Student: A lysine on one of the target's helices sits between two glutamates from the antibody, forming a salt bridge with each. The target is a putative zinc-finger domain-containing protein from Pseudomonadota, and the binder is an antibody Fv.

The target sequence is: MMNCEQATQLLSVGMERKLKLKEQAELKMHLLICSGCRQFAQQVQQLRTIIRATKDSSDKPEEKK

The starting design is: VH: QVQLVQSGAEVKKPGASVKVSCKGSGYDFEEFFVHWVRQAPGQRLEWIGEIFPEYDYKKYNQKFKGRVTLTVDISASTAYMELSSLRSEDTAVYYCARLDEGFFHDEQDDIWGQGTLVTVSS VL: DVVMTQSPLSLPVTPGEPASISCRSSQSLLESNGLSTLNWYLQKPGQSPQLLIYGISNRASGVPDRFSGSGSGTDFTLKISRVEAEDVGVYYCMQASIFSITFGQGTKVEIK

A model of the two together, with the target as the first chain:
């Protein structure tokens, strides 16, 4: 089972690429037992939602000429 | 080829037990959650629980408290769901599945078993 | 438990027309104590459920681009831009968290 450092690193990597299903399963196992990493994961998920919303809004103004 | 193959249909009397098997192939079975879901005739899908074979982790929907047992035989790549004290309302199609839960945008698709009809009648 | 409520429960459509299905959660999926997200499934007659949309808006492999998902918080929508005959069946939203999974009642889509 991964430790907190591995879990937080994988959560951060998930901002840049899609996690494989195996990575998600191992991460889920860690998050079931570690409340600190759960809190970090919730923050990452919220940030990802904001980044997606901002990117969708900005793509149209930059696509001209 | 990644697949989940379930055991065949069963007819049971009230008060009996049923054990449904779910054999996985084409992937490292022990490294993924196996979920169990049922669907009574004309009703919504209902989550029963999950098992993570590698750590022998189990979680059950509270609705089935004390009546359901999830087990796994890693060497056979097979998960089992046993439901005891059967009632007529337990008549349903029972599915096993490896679900893409969608937390972090996984590209892999769900794998669902073909379903196992369990009929409970007197 | 998080309760998922779909509307409509029955949706007769004409081929070529758009369709929209709503799903509402009893708790915000952004504010849940466990990590939560929203998926959409189609169950065609006599078949196992098949994943259409995962993580609110991502199409599963092989799902046509006429299907799209959107939403946030408590309100989620599945849209079909042009319904085809092969799209008939029951559509379910599903909330998934690290702690539990719950499904909506289903929306039966059929050709009128």
């Amino acid at each position: 089972m991964m430790n907190c450092e591995q879990a937080t690193q994988l959560l951060s990597v998930g901002m840049e690429r899609k996690l494989k299903l195996k990575e998600q399963a191992e991460l889920k196992m860690h998050l079931l037992i570690c409340s600190g990493c759960r809190q970090f994961a919730q923050q990452v998920q919220q940030l990802r939602t904001i980044i997606r919303a901002t990117k969708d809004s900005s793509d149209k103004p930059e696509e001209k000429k | 080829q990644v697949q989940l193959v379930q055991s065949g249909a069963e007819v049971k009397k009230p008060g009996a037990s049923v054990k449904v098997s779910c054999k996985g192939s084409g992937y490292d079975f022990e490294e993924f959650f196996v979920h169990w879901v049922r669907q009574a005739p004309g009703q919504r899908l209902e989550w029963i629980g999950e098992i993570f074979p590698e750590y022998d982790y189990k979680k059950y929907n509270q609705k089935f408290k004390g009546r359901v047992t999830l087990t796994v035989d890693i060497s056979a790549s097979t998960a089992y769901m046993e439901l005891s004290s059967l009632r007529s309302e337990d008549t349903a199609v029972y599915y096993c599945a490896r679900l893409d839960e969608g937390f972090f945008h996984d590209e892999q698709d769900d794998i669902w078993g073909q379903g196992t009809l369990v009929t409970v009648s007197s | 438990d998080v309760v998922m409520t779909q509307s409509p429960l029955s949706l007769p459509v004409t081929p070529g027309e758009p369709a929209s299905i709503s799903c509402r959660s009893s708790q915000s999926l952004l504010e849940s104590n466990g990590l939560s997200t929203l998926n959409w499934y189609l169950q065609k007659p006599g078949q196992s459920p098949q994943l259409l949309i995962y993580g609110i808006s991502n199409r599963a492999s092989g799902v046509p681009d006429r299907f799209s998902g959107s939403g946030s918080g408590t309100d989620f929508t599945l849209k079909i831009s042009r319904v085809e005959a092969e799209d008939v069946g029951v559509y379910y939203c599903m909330q998934a968290s690290i702690f539990s999974i719950t499904f909506g009642q289903g929306t039966k889509v059929e050709i009128k």

How should I read the edits?

Tutor: Every structure and every change in binding here is a computational prediction, not an observation. Each round is compared with the baseline, the best design so far. Numbering is sequential along each chain, which makes your lysine target K28 and its partners heavy-chain E50 and E101.

Student: What does heavy-chain Y57D do?

Tutor: It gives a large predicted loss, so the baseline stays. The tyrosine lies against target M29 and L32, and a short, charged aspartate is probably a poor match for that nonpolar surface. The variant cannot be placed reliably on the target, so its own contacts are unknown.

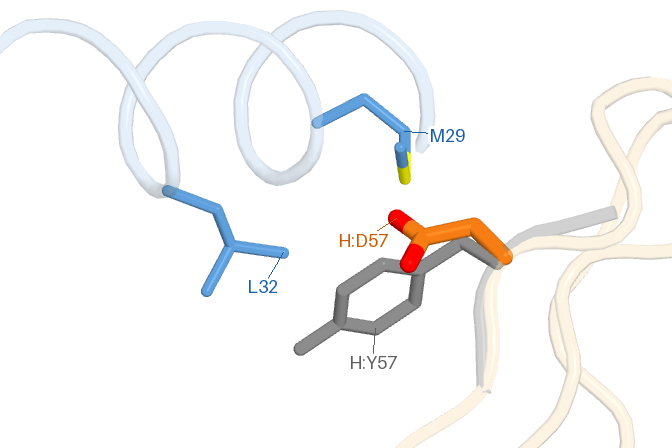
Heavy-chain Y57D is laid onto the earlier pose, with the old side chain in gray, the new one in orange, and target M29 and L32 in blue. Each close-up shows one of several predicted models, with close polar atoms joined by dashes; only those that persist from model to model count as bonds in the text.

Student: How does heavy-chain Q108G fare?

Tutor: It scores above the starting design and becomes the baseline. Neither glutamine nor glycine keeps a contact with the target. Elsewhere, heavy-chain F33 gains target L32, heavy-chain H105 gains target R17, and heavy-chain F104 trades target L11 for L31. Glycine's flexible backbone may let its loop, CDR-H3, settle differently.

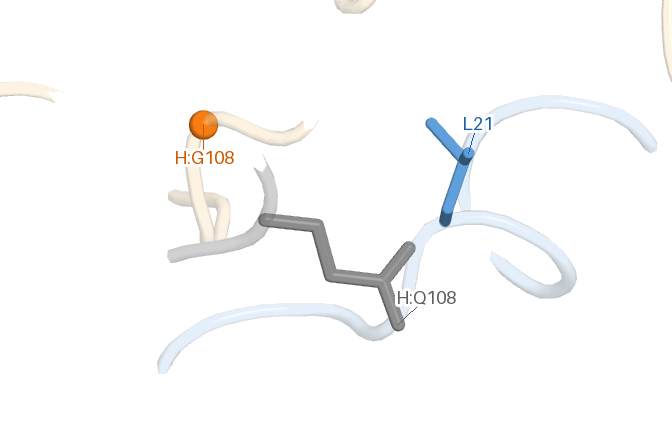
Heavy-chain Q108G is shown with target L21.

Student: What about adding a hydroxyl with heavy-chain F32Y?

Tutor: That is expected to hurt, and it is dropped. Phenylalanine touches target L21 and K22, whereas tyrosine keeps only L21, and neighbouring heavy-chain F33 loses target L32. The hydroxyl may force the ring to shift.

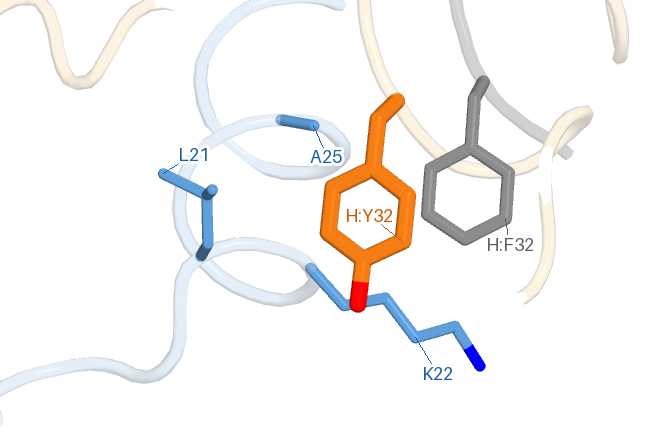
Heavy-chain F32Y is shown with target L21, K22 and A25.

Student: And the same swap at heavy-chain F104Y?

Tutor: It underperforms the baseline in silico. Phenylalanine sits among target L19, Q24, L27, K28 and L31. Tyrosine keeps L19 and L27 and adds target L11 but gives up the others, while light-chain L35 picks up target L31. Such a leucine-rich patch probably offers little to a polar hydroxyl.

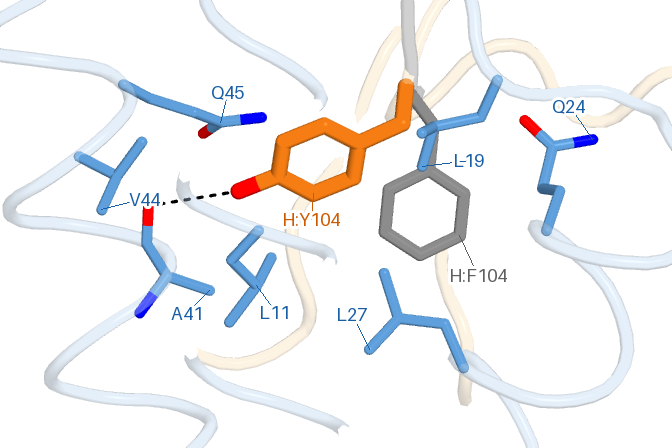
Heavy-chain F104Y is shown among target residues including L11, L19, Q24 and L27.

Student: What happens with heavy-chain F52W?

Tutor: It scores below the baseline. Phenylalanine spans target A25 and M29, but tryptophan meets only A25. Heavy-chain E31 and F32 both lose target K22, salt bridge included, although heavy-chain F103 gains target L11. The larger ring seems to disturb the neighbouring loop's fit.

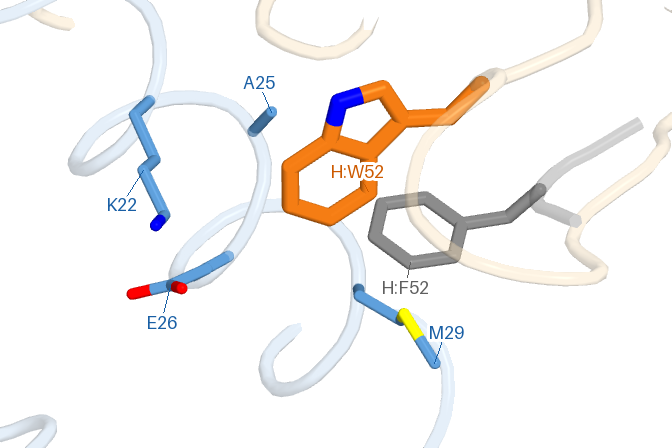
Heavy-chain F52W is shown with target K22, A25, E26 and M29.

Student: Where does heavy-chain D106V land?

Tutor: It is a predicted gain and is carried forward. Aspartate rests against target Q24, and valine keeps that contact while reaching target L21. A small nonpolar side chain plausibly suits that leucine better than a carboxylate does. Heavy-chain F104 also regains target L11, and light-chain Y54 forms a hydrogen bond to target K18, while heavy-chain H105 leaves target R17.

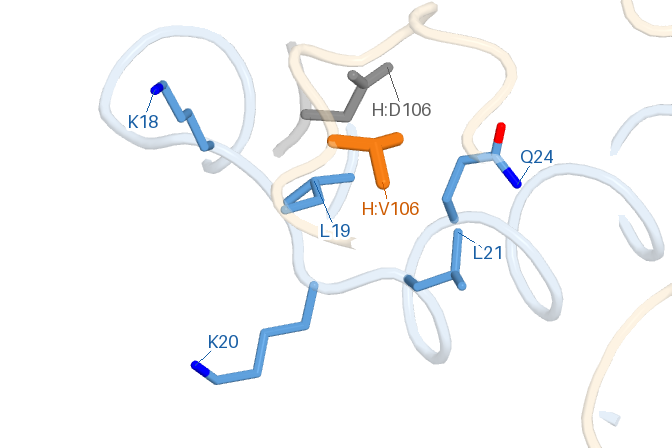
Heavy-chain D106V is shown with target K18, L19, K20, L21 and Q24.

Student: What comes of heavy-chain D100I?

Tutor: It outperforms the baseline in silico and replaces it. Aspartate only grazes target L21, whereas isoleucine makes a hydrogen bond to target Q24 through its backbone. The backbones of heavy-chain E107 and target L21 also pair up, though light-chain Y54 loses its bond to target K18. Because the new bonds use the backbone, the benefit may come from the shape of the loop.

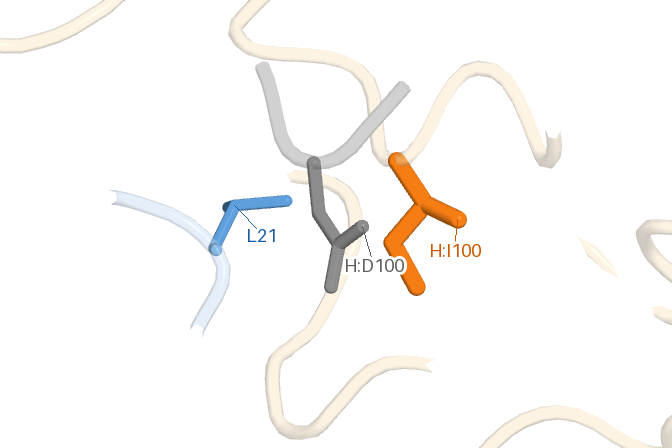
Heavy-chain D100I is shown with target L21.

Student: How does the round with heavy-chain E107Y go?

Tutor: It scores about level, so the baseline stands. Both side chains lie against target K18, and both residues pair with the backbone of target L19, but tyrosine loses the backbone bond to target L21. A negative charge appears dispensable here.

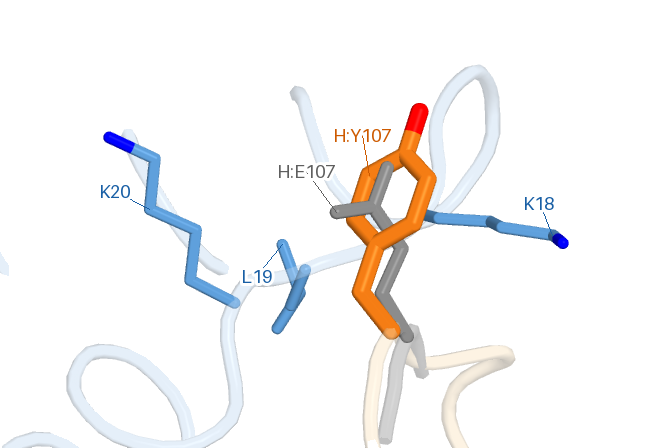
Heavy-chain E107Y is shown with target K18, L19 and K20.

Student: What does light-chain L35P change?

Tutor: Predicted binding hardly moves, and leucine stays. Leucine touches target A41 and Q42, while proline touches target L31 and A41. New hydrogen bonds join the backbone of light-chain L30 to target Q42 and Q46, and light-chain N33 to target R38. Extra hydrogen bonds need not improve a design, since polar groups give up water to make them.

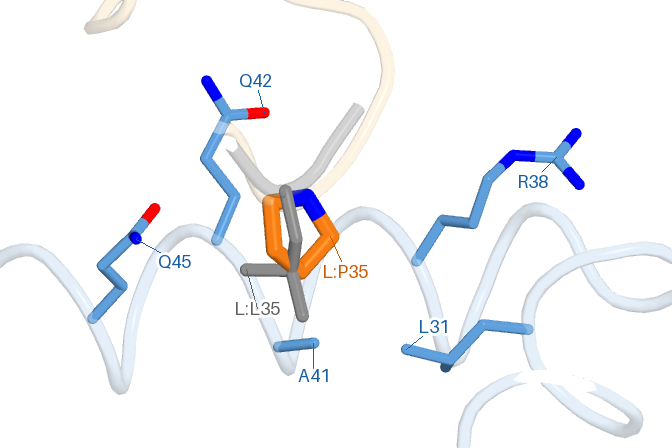
Light-chain L35P is shown with target L31, R38, A41, Q42 and Q45.

Student: What if an acid is shortened, as in heavy-chain E31D?

Tutor: That is roughly neutral in silico and is not kept. Aspartate preserves glutamate's packing and salt bridge with target K22, and heavy-chain F33 gains target M29. A flexible lysine can presumably reach either acid.

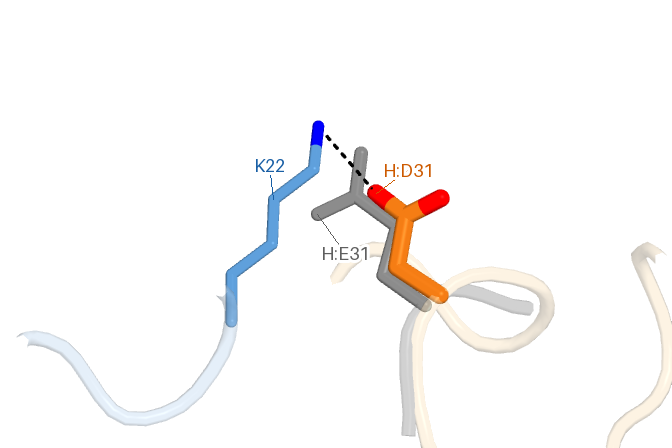
Heavy-chain E31D is shown with target K22.

Student: How about heavy-chain V106Y?

Tutor: The result is a predicted loss, so valine remains. Valine now nestles against target L19, L21 and Q24, while tyrosine keeps only Q24, and heavy-chain E107 loses its backbone bond to target L21. Aspartate and tyrosine both miss the leucines, which suggests that this spot suits something compact and nonpolar.

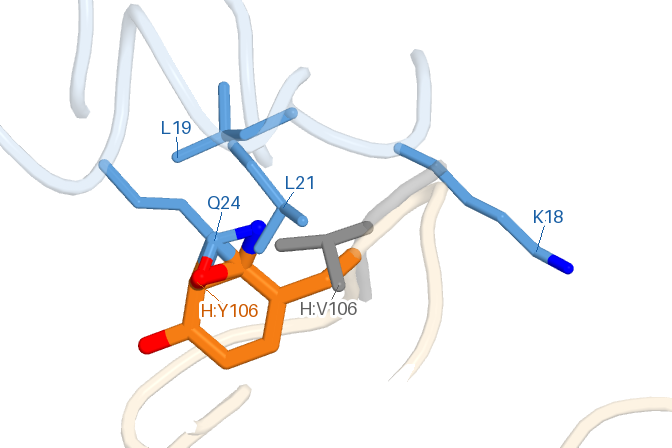
Heavy-chain V106Y is shown with target K18, L19, L21 and Q24.

Student: What is the prediction for heavy-chain H105Y?

Tutor: It about ties with the baseline, which stays. Like histidine, tyrosine contacts target K18 and pairs with the backbone of target L19, and it also reaches target R48. Heavy-chain F33 gains target M29 and the backbone of heavy-chain F103 bonds to target Q45, but heavy-chain E107 loses its bond to target L21. These changes may offset one another.

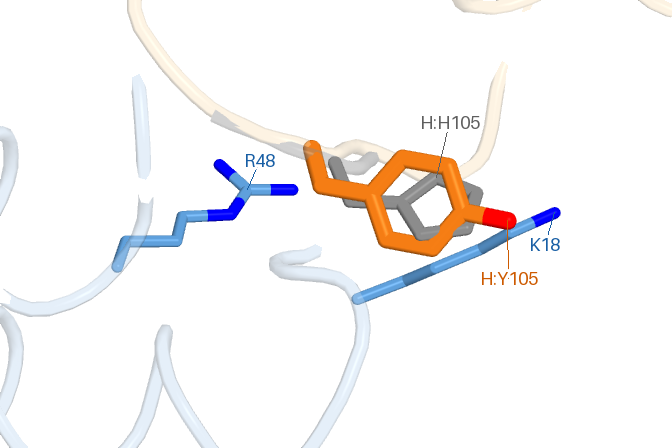
Heavy-chain H105Y is shown with target K18 and R48.

Student: And light-chain S32T?

Tutor: No clear change is predicted, so serine is retained. Its backbone forms a hydrogen bond to target Q42, which threonine merely brushes. That bond seems to contribute little.

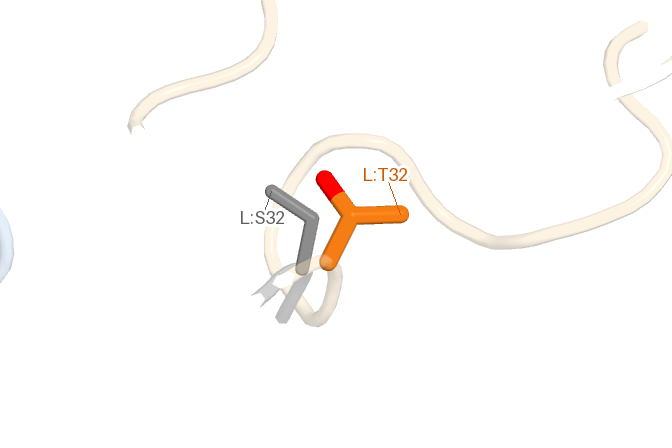
Light-chain S32T is shown with no target residue close enough to draw.

Student: How does heavy-chain F33L compare?

Tutor: It scores far below the baseline. Phenylalanine lies along target A25, K28 and L32, on successive turns of a helix, whereas leucine holds no lasting contact. The binder shifts, heavy-chain Y55 loses its hydrogen bond to the backbone of target M1, and heavy-chain E101 stops packing against target K28. The broad, flat ring probably anchors the pose in a way that leucine, though also nonpolar, cannot.

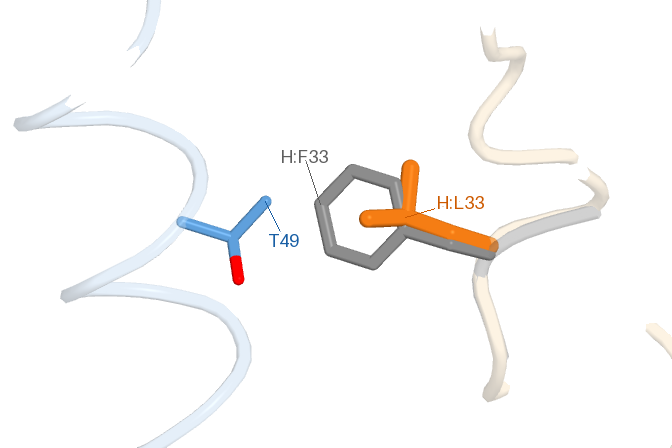
Heavy-chain F33L is shown with target T49, with the old binder laid onto the new pose.

Student: What follows from heavy-chain R98Y?

Tutor: It is expected to hurt and is set aside. Arginine leans on target L21, but tyrosine finds no consistent partner on the target. Heavy-chain E107 loses its bond to that leucine, while heavy-chain F33 gains target M29 and the backbone of heavy-chain L99 bonds to target Q24. The lost bond also disappears in neutral rounds, so arginine's own reach or charge is the likelier explanation.

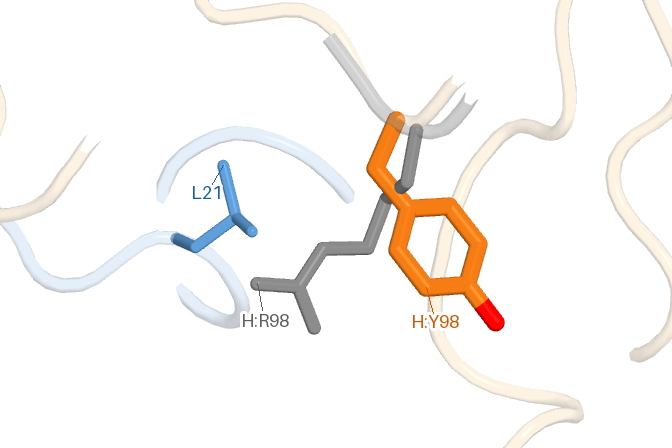
Heavy-chain R98Y is shown with target L21.

Student: What does heavy-chain E54Y do?

Tutor: It performs much like the baseline in silico and is not adopted. Glutamate sits near target E26, a like charge, and tyrosine removes that pairing without making a stable contact. Heavy-chain F33 trades target L32 for M29. The repulsion may be too weak to matter.

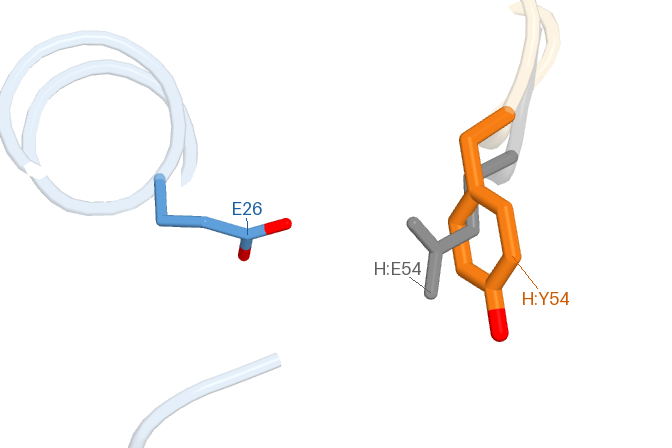
Heavy-chain E54Y is shown with target E26.

Student: How does heavy-chain E107F fare?

Tutor: It is expected neither to help nor to hurt appreciably, so glutamate stays. Phenylalanine keeps the contact with target K18 and the backbone bond to target L19, but not the one to target L21. Heavy-chain Y55 also loses its bond to target M1. As with tyrosine, a ring seems to serve about as well as the acid.

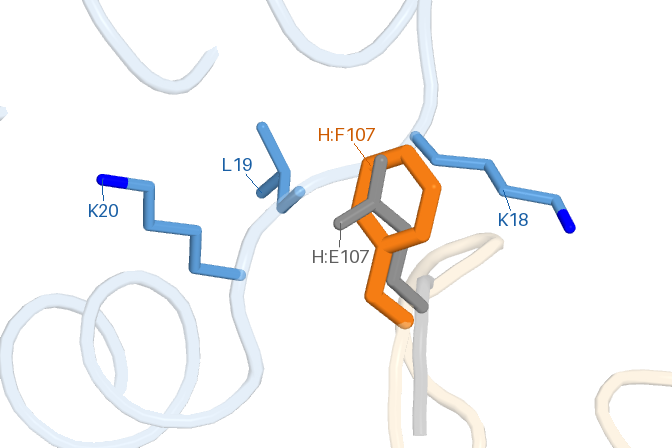
Heavy-chain E107F is shown with target K18, L19 and K20.

Student: Which design ranks highest overall?

Tutor: The one combining heavy-chain D100I, D106V and Q108G, all in CDR-H3. It scores far above the start, and its interface is predicted with confidence.

Its sequence is: VH: QVQLVQSGAEVKKPGASVKVSCKGSGYDFEEFFVHWVRQAPGQRLEWIGEIFPEYDYKKYNQKFKGRVTLTVDISASTAYMELSSLRSEDTAVYYCARLIEGFFHVEGDDIWGQGTLVTVSS VL: DVVMTQSPLSLPVTPGEPASISCRSSQSLLESNGLSTLNWYLQKPGQSPQLLIYGISNRASGVPDRFSGSGSGTDFTLKISRVEAEDVGVYYCMQASIFSITFGQGTKVEIK

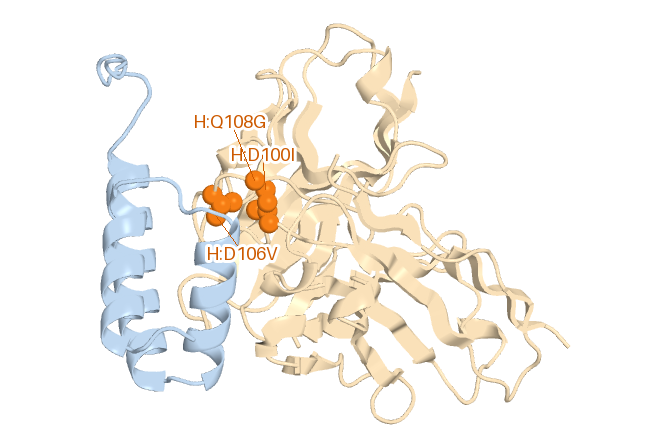
The whole final complex is shown with the target in pale blue, the binder in pale orange, and the side chains that differ from the start as orange spheres.

Student: So what does this target want from a binder?

Tutor: The predictions favor aromatic rings along the helix bearing target A25, K28, M29 and L32. Heavy-chain F33 and Y57 suffer most from the replacements tried, and phenylalanine is preferred to tryptophan at heavy-chain 52. Heavy-chain E50 and E101 pair with target K28, heavy-chain Y55 covers target M29, and light-chain I98 and F99 cover target L32, though no round tests these.

Around target L19, L21 and L27, the predictions favor phenylalanine at heavy-chain 32 and 104, arginine at 98 and a compact valine at 106. Isoleucine at heavy-chain 100 and glycine at 108 probably help by shaping the loop. Heavy-chain 31, 54, 105 and 107 and light-chain 32 and 35 tolerate the edits tried, with no clear predicted gain.

On the heavy chain, the predictions argue against giving up the rings at 33 and 57, enlarging the ring at 52, leaving aspartate at 100 or 106, and putting tyrosine at 32, 98, 104 or 106.